Scientist: The target is toxin HicA from the Parcubacteria group: MPKKLSNWVFRDVVGFLKAHGFGLHRVRGSEHFYKGVYGGEQRLVSVPFHGSKPIKPGTIKSIIVQSGIPETEWRADK
The starting antibody Fv, with heavy (HC) and light (LC) chains each numbered sequentially, is: VH: QITLKESGPTLVKPTQTLTLTCTFSGFSLSTINMSVSWIRQPPGKALEWLASIFSDDEKDYNPSLKSRLTVTKDTSKNQVVLTMTNMDPVDTATYYCARGFVGIIDYWGQGTLVTVSS VL: DIQMTQSPSSLSTSVGDRVTITCRASQDISFFLAWYQQKPGKAPKLLIYDADKLQSGVASRFSGSGSGTDFTFTISSLQPEDVATYFCQQSSSSSLTFGQGTKLEIK

Computed backbone of the complex, before any changes:
Amino acid sequence: MPKKLSNWVFRDVVGFLKAHGFGLHRVRGSEHFYKGVYGGEQRLVSVPFHGSKPIKPGTIKSIIVQSGIPETEWRADK
Amino acid sequence: QITLKESGPTLVKPTQTLTLTCTFSGFSLSTINMSVSWIRQPPGKALEWLASIFSDDEKDYNPSLKSRLTVTKDTSKNQVVLTMTNMDPVDTATYYCARGFVGIIDYWGQGTLVTVSS
Amino acid sequence: DIQMTQSPSSLSTSVGDRVTITCRASQDISFFLAWYQQKPGKAPKLLIYDADKLQSGVASRFSGSGSGTDFTFTISSLQPEDVATYFCQQSSSSSLTFGQGTKLEIK
């Protein structure tokens, strides 16, 4: 489903992370922690879960940074 | 090939401490995104999650039972140990350990019935 | 804590019939729902994970659907070996919770 990053919901983010070899590591409160290896480094990505609403742009940017996956790859998947 | 087995006492008196050991094979708790959980089932009732221990040694406990529970692991022995204090007849249940991988509980032990009675 | 309510609590039907069991979460759990089968005296067996994904080695007559708060488990054509209790389970929070179960019997 083509979506702009500004419209991504929790499931879209998780789907992208899983497609890049990340898996759910642990849940703490509303934070879902995904762990994987990208660029030869282990990465830990905190994805907040607040229901089915789109994830805020600032949170999307933080997720991208934590993942180590270039923003261009995230945007190409939409 | 993945197996888990619970061991420990089958009869415990009220106020005593229960210690159960989960011995598993076919996977390592050192693997990224791996975990082991303890879950119990009173006879004829719903499953109740007790505790989880993760590959990075983080632990989560059922909030209603947290003061009574301790979970530890020995990765070299492929074992996880649950300790539950101040046992009561309402704690009579079958106790299971189960593997979690990438957030999915996919393999369960056969379970052990623990009866709490005087 | 997130309460999981299953319906019905018991169901009696015939071999070959379509079986539908529902599970409702007290809050939005997205797709973080699993379905288990438990036969008397045995441990639960995972059938469905992530709401709609079939576990390896599980027969294709089993399926799941839904997201958010309302979830459905279906057996397309009931077989004699499907007599069991079925549970849903959520994992959207660190405190895992299970539905109370649906006991499935054959008439």
């Amino acid at each position: 489903m083509p979506k702009k990053l500004s419209n991504w919901v929790f499931r879209d983010v998780v789907g992208f992370l899983k497609a890049h070899g990340f898996g759910l590591h642990r849940v703490r409160g509303s934070e879902h922690f995904y762990k994987g290896v990208y660029g030869g480094e282990q990465r830990l990505v905190s994805v907040p879960f607040h229901g089915s609403k789109p994830i805020k742009p600032g949170t999307i940017k933080s997720i991208i940074v934590q993942s180590g996956i270039p923003e261009t790859e995230w945007r190409a998947d939409k | 090939q993945i197996t888990l087995k619970e061991s420990g006492p089958t009869l415990v008196k009220p106020t005593q401490t229960l210690t159960l050991t989960c011995t598993f094979s076919g996977f390592s708790l050192s693997t990224i995104n791996m975990s082991v959980s303890w879950i119990r089932q009173p006879p004829g009732k719903a499953l109740e999650w007790l505790a989880s221990i993760f590959s990075d040694d983080e632990k989560d406990y059922n909030p209603s039972l947290k003061s009574r529970l301790t979970v530890t692991k020995d990765t070299s022995k492929n074992q996880v140990v649950l300790t539950m204090t101040n046992m009561d007849p309402v704690d009579t249940a079958t106790y299971y350990c189960a593997r979690g991988f990438v957030g999915i509980i996919d393999y369960w032990g056969q379970g052990t019935l623990v009866t709490v009675s005087s | 804590d997130i309460q999981m309510t299953q319906s019905p609590s018991s169901l009696s039907t015939s071999v070959g019939d379509r079986v539908t069991i529902t599970c409702r979460a007290s809050q939005d759990i997205s797709f973080f729902l699993a379905w288990y089968q438990q036969k008397p005296g045995k441990a639960p067996k995972l059938l469905i994970y992530d709401a709609d994904k079939l576990q390896s080695g599980v027969a294709s007559r089993f399926s799941g659907s839904g997201s958010g708060t309302d979830f459905t488990f279906t057996i397309s054509s009931l077989q004699p070996e499907d007599v069991a209790t079925y549970f849903c389970q959520q994992s959207s929070s660190s405190s895992l919770t299970f539905g109370q179960g649906t006991k499935l019997e054959i008439k």

Colleague: All structures and binding effects here are computed, not measured.

Scientist: The first round is HC D60L + LC F31E. HC Asp60 forms a salt bridge with target Arg26, and LC Phe31 rests against target Arg11. Does the pair help or hurt?

Colleague: It hurts badly, by prediction, and no reliable pose emerges. Losing the bridge, the aromatic contact or both could be responsible.

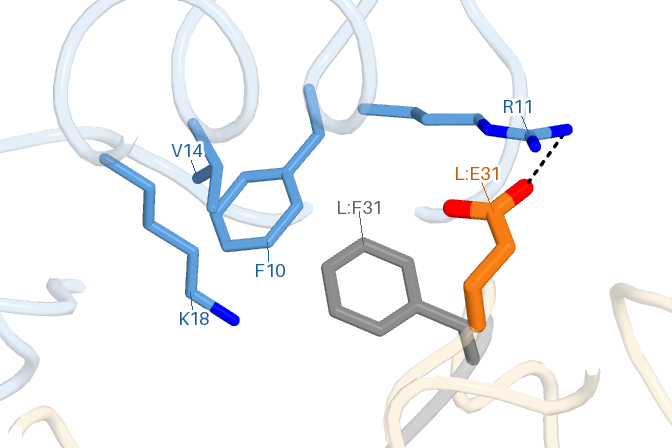
LC F31E near target Arg11 and Val14, with the old side chain gray, the new orange and target residues blue. In every panel, a dashed line is a polar contact in that particular model; the text counts only contacts that most of the models share.

Scientist: HC Asn33 hydrogen-bonds to target His25 and the backbones of target Gly23 and Lys35, while LC Ile29 grazes target Phe49. Is binding impaired by HC N33Y + LC I29Y?

Colleague: Yes, predicted binding is severely impaired. The pose is uncertain, but tyrosine may be too bulky to reproduce asparagine's hydrogen bonds.

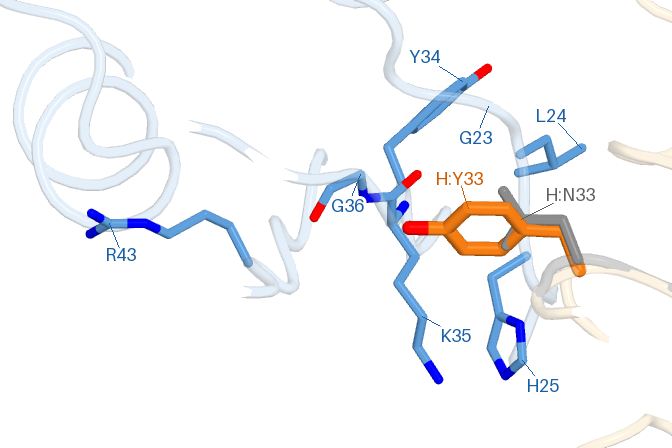
HC N33Y overlaid on the earlier pose, near target Gly23, His25 and Lys35.

Scientist: Take HC I32Y + HC E58D + HC G100S + LC S94N. HC Ile32 contacts target Lys35, Gly36 and Gln42, and HC Glu58 pairs with target Arg26. HC Gly100 has no steady partner, and LC Ser94 skims target Val27 through Gly29. Would binding suffer?

Colleague: Yes, it is expected to suffer greatly. With four edits and no dependable structure, the cause stays open.

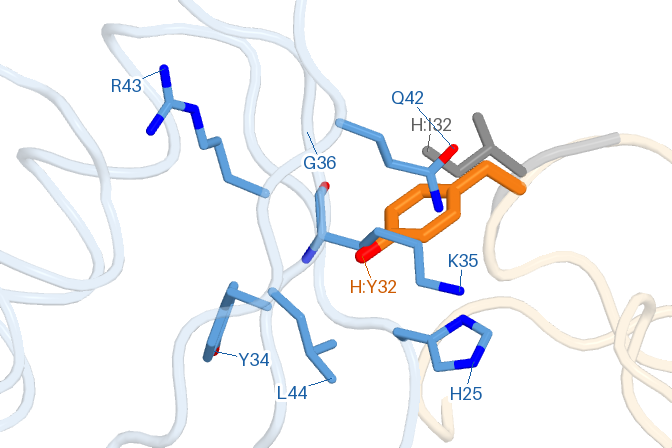
HC I32Y overlaid on the earlier pose, near target Lys35, Gly36 and Gln42.

Scientist: HC I32L + LC F31N replaces that same isoleucine and the ring against target Arg11. Stronger or weaker?

Colleague: Much weaker in the model, with no convincing placement. Leucine's different branching or the missing ring might spoil the fit.

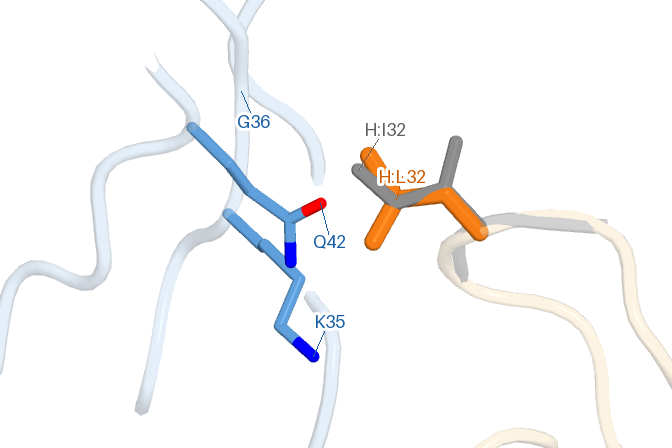
HC I32L overlaid on the earlier pose, near target Lys35, Gly36 and Gln42.

Scientist: HC Val102 touches target Gly23, and LC Phe32 lies against target Phe10 and His32. Summarise the consequence of HC V102Y + LC F32S.

Colleague: Enhanced predicted binding, so this becomes the working design. HC Tyr102 reaches target Phe22 as well as Gly23. That broader contact may compensate for LC Ser32 having no steady partner and HC Asn33 losing its bond to target Gly23.

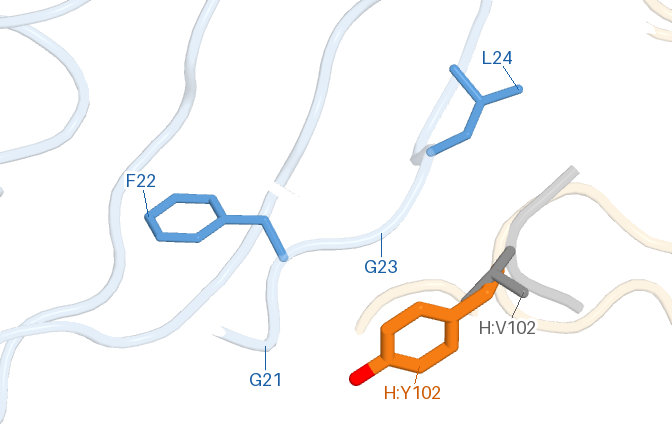
HC V102Y near target Phe22 and Gly23.

Scientist: LC Asp50 bridges to target Lys18, and the backbone of LC Ser92 hydrogen-bonds to target His32. Your verdict on LC D50N + LC S92K: tighter, looser or the same?

Colleague: Far looser, as computed, and the pose is unresolved. Removing an acid and adding a base probably suits this positively charged surface poorly.

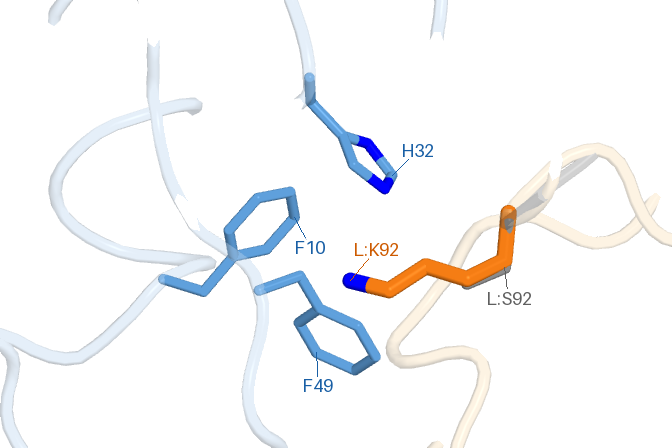
LC S92K overlaid on the earlier pose, near target Phe10, His32 and Phe49.

Scientist: HC Ser55 brushes target His25, and HC Asp60 still pairs with target Arg26. Does HC S55Q + HC D60Y help or hurt?

Colleague: It is predicted to hurt considerably, leaving no trustworthy pose. Both rounds replacing HC Asp60 fare badly, suggesting its charge matters, though neither isolates it.

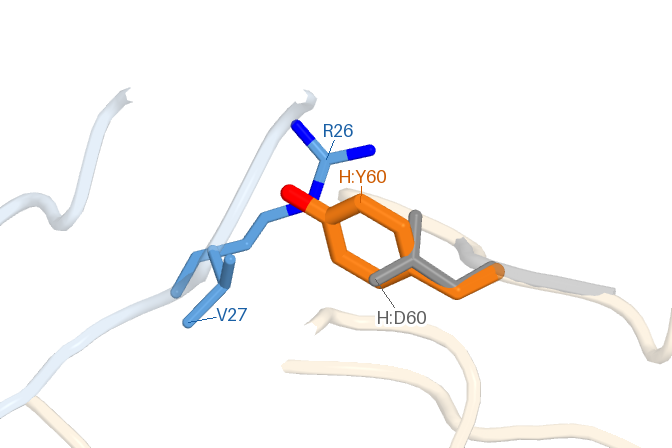
HC D60Y overlaid on the earlier pose, near target Arg26 and Val27.

Scientist: HC Asn33 now bonds to target His25 and the target Lys35 backbone, and LC Ser92 still bonds to target His32. Is binding impaired by HC N33K + LC S92D?

Colleague: Yes, heavily, according to the prediction. The new contacts are unclear, but a long, positive lysine may fit poorly beside target Lys35.

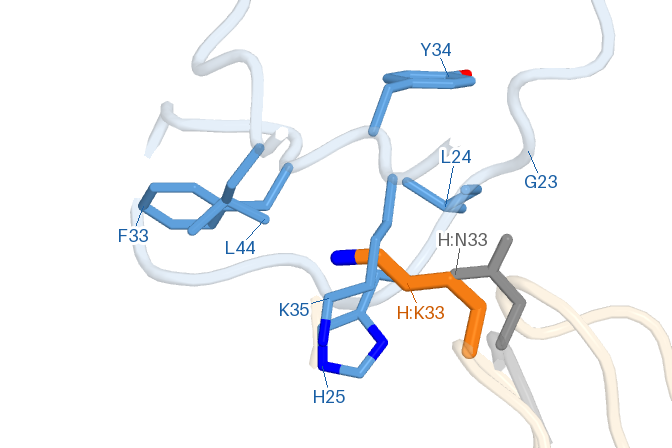
HC N33K overlaid on the earlier pose, near target His25 and Lys35.

Scientist: HC Phe54 leans on target His25 and Arg26, and HC Tyr102 on target Phe22 and Gly23. With HC F54Y + HC Y102D, would binding suffer?

Colleague: No, modelled binding actually improves, and both edits join the working design. HC Tyr54 keeps the same partners. HC Asp102 touches target Gly23, bridges to Lys18 and hydrogen-bonds to the Leu24 backbone, while HC Asn33 regains its bond to target Gly23. These polar links plausibly outweigh the lost ring.

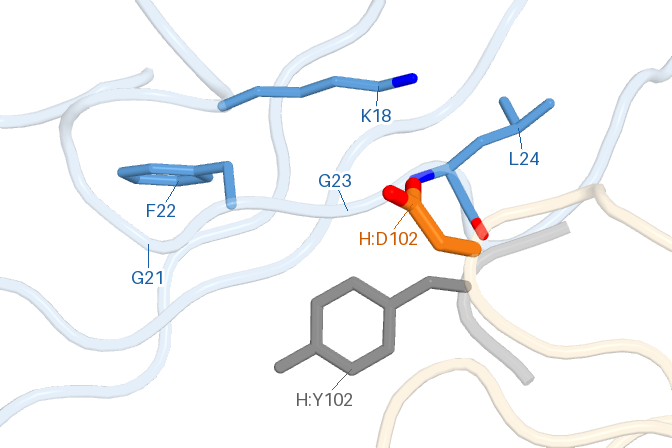
HC Y102D near target Lys18, Gly23 and Leu24.

Scientist: HC Ile32 sits against target Lys35 and Gln42, and LC Ile29 just reaches target Phe49. Would you call HC I32D + LC I29V stronger or weaker?

Colleague: Much weaker, by prediction. HC Asp32 gains a salt bridge to target Lys35, and LC Val29 still grazes target Phe49. However, HC Asn33 loses both bonds to the target backbone, so the new bridge may come at its neighbour's expense.

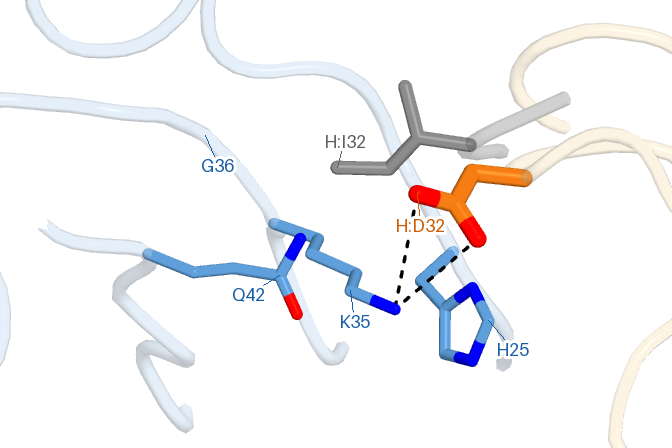
HC I32D near target Lys35 and Gln42.

Scientist: In the working design, HC Asn33 holds the backbones of target Gly23 and Lys35, and LC Ser30 contacts target Phe49. Sum up HC N33W + LC S30I.

Colleague: Sharply reduced predicted binding, without a credible pose. Tryptophan may overcrowd the asparagine's site, though the LC edit could contribute.

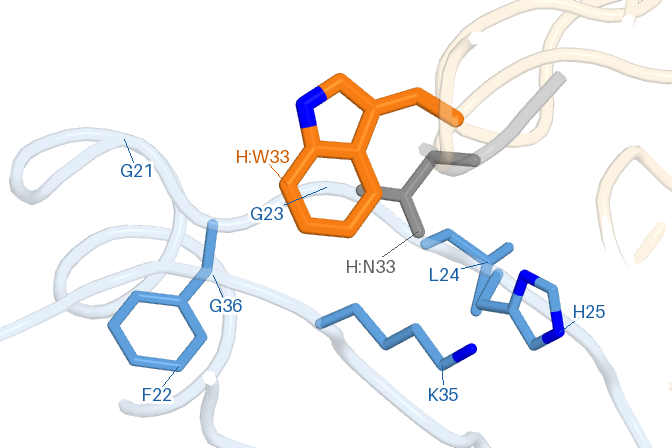
HC N33W near target Gly23, His25 and Lys35.

Scientist: Consider HC I32F + LC S30G + LC S32F + LC S92V. HC Ile32 touches target Lys35 and Gln42, LC Ser30 meets target Phe49, LC Ser32 lacks a steady partner, and LC Ser92 bonds to target His32. Tighter, looser or the same?

Colleague: Tighter, as modelled, and all four enter the working design. HC Phe32 covers target Gly23, His25 and Lys35, its backbone bonding to His25. The restored LC Phe32 meets target Phe10, His32 and Phe49. LC Val92 keeps the backbone bond and adds contact with target Phe49. This extra packing probably offsets the now faint contacts of LC Gly30 and HC Asn33, though no single edit can take credit.

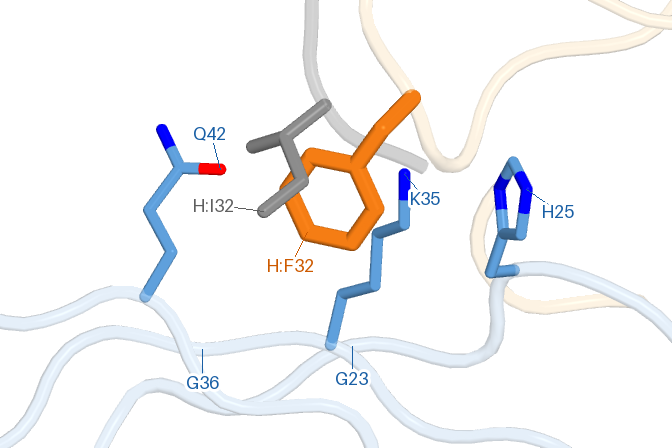
HC I32F near target Gly23, His25 and Lys35.

Scientist: Now HC N33I + LC F32T + LC K53D + LC V92S. HC Asn33 only skims target Gly23 and Leu24, LC Phe32 and Val92 share the patch around target Phe49, and LC Lys53 sits near the likewise positive target Arg11. Help or hurt?

Colleague: It hurts predicted binding greatly, and no clear pose results. Stripping the nonpolar contacts may cost more than any relief of charge repulsion returns.

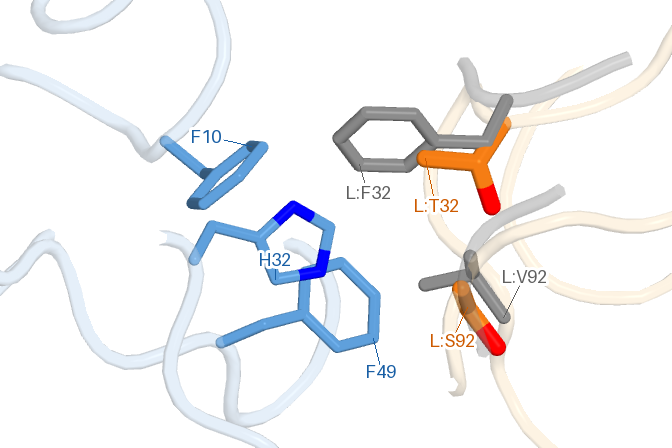
LC V92S + LC F32T near target Phe10, His32 and Phe49.

Scientist: HC Phe32 covers target Gly23, His25 and Lys35. HC Glu58 lies along target Arg26 and now bridges to Arg28. Is binding impaired by HC F32Y + HC E58L?

Colleague: Yes, the computed loss is large, and the placement doubtful. Leucine cannot keep the salt bridge, but the added hydroxyl might also matter.

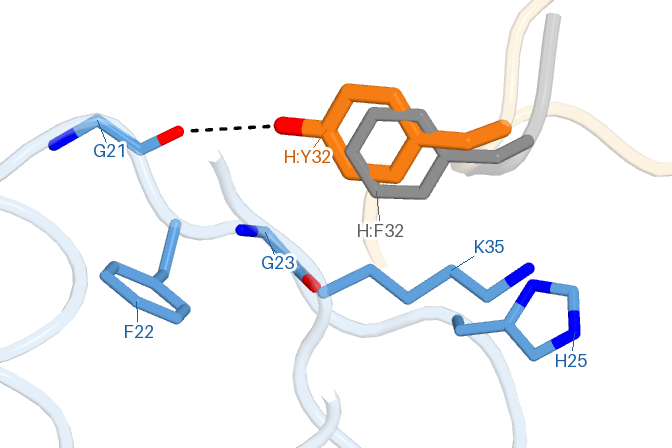
HC F32Y near target Gly23, His25 and Lys35.

Scientist: HC F32Y + LC I29V changes that same ring and the isoleucine brushing target Phe49. Would binding suffer?

Colleague: Yes, severely, in the prediction. HC Tyr32 keeps the ring's contacts and adds a hydrogen bond to the target Gly23 backbone. LC Val29 still brushes target Phe49, but LC Phe32 loses its packing there. These small shifts don't fully explain the drop, and either edit could be responsible.

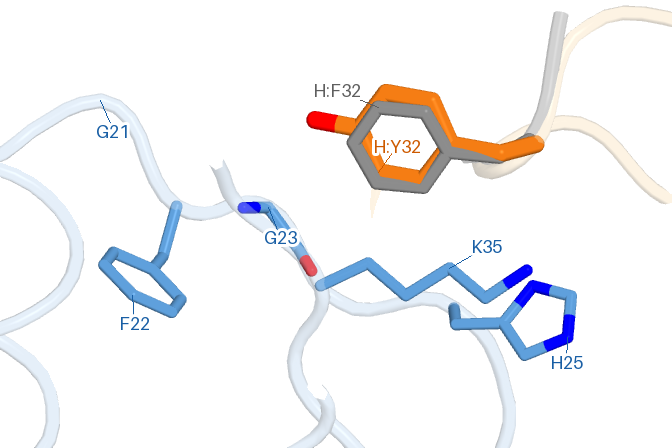
HC F32Y near target Phe22, Gly23, His25 and Lys35.

Scientist: Which design is best overall?

Colleague: The working design from round twelve, predicted to bind far better than the start. Its net edits are HC I32F + HC F54Y + HC V102D + LC S30G + LC S92V: VH: QITLKESGPTLVKPTQTLTLTCTFSGFSLSTFNMSVSWIRQPPGKALEWLASIYSDDEKDYNPSLKSRLTVTKDTSKNQVVLTMTNMDPVDTATYYCARGFDGIIDYWGQGTLVTVSS VL: DIQMTQSPSSLSTSVGDRVTITCRASQDIGFFLAWYQQKPGKAPKLLIYDADKLQSGVASRFSGSGSGTDFTFTISSLQPEDVATYFCQQSVSSSLTFGQGTKLEIK

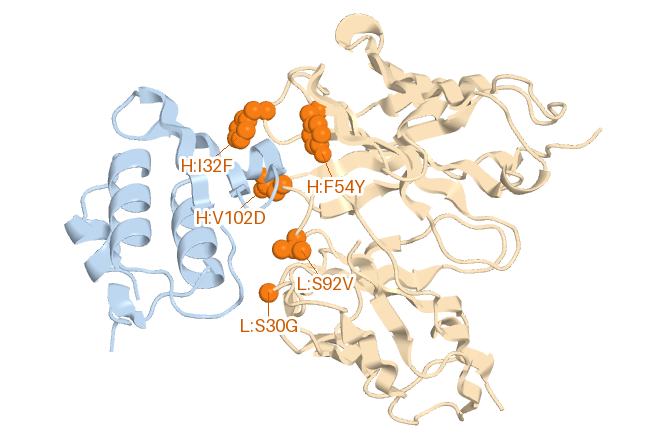
The final complex, with the target pale blue, the binder pale orange and side chains that differ from the start as orange spheres.

Scientist: What does this target want from a binder?

Colleague: The predictions favor acids facing its basic residues: HC Asp56 and Glu58 at target Arg26 and Arg28, and LC Asp50 and Asp52 at target Lys18 and Arg11. HC Asp102 holds the target Leu24 backbone, although its salt bridge is absent from the final model.

They also favor aromatic and nonpolar packing: HC Phe32 by target His25, HC Tyr54 on target Arg26, LC Phe31 on target Arg11 and Val14, and LC Phe32 and Val92 around target Phe49.

They argue against replacing HC Asn33 or Asp60, even though neither ends with a firm contact, and against removing the other interface acids, changing LC Ile29 or Phe31, charging LC position 92, or putting tyrosine, leucine or aspartate at HC position 32. Every round combines edits, so these preferences remain inferences.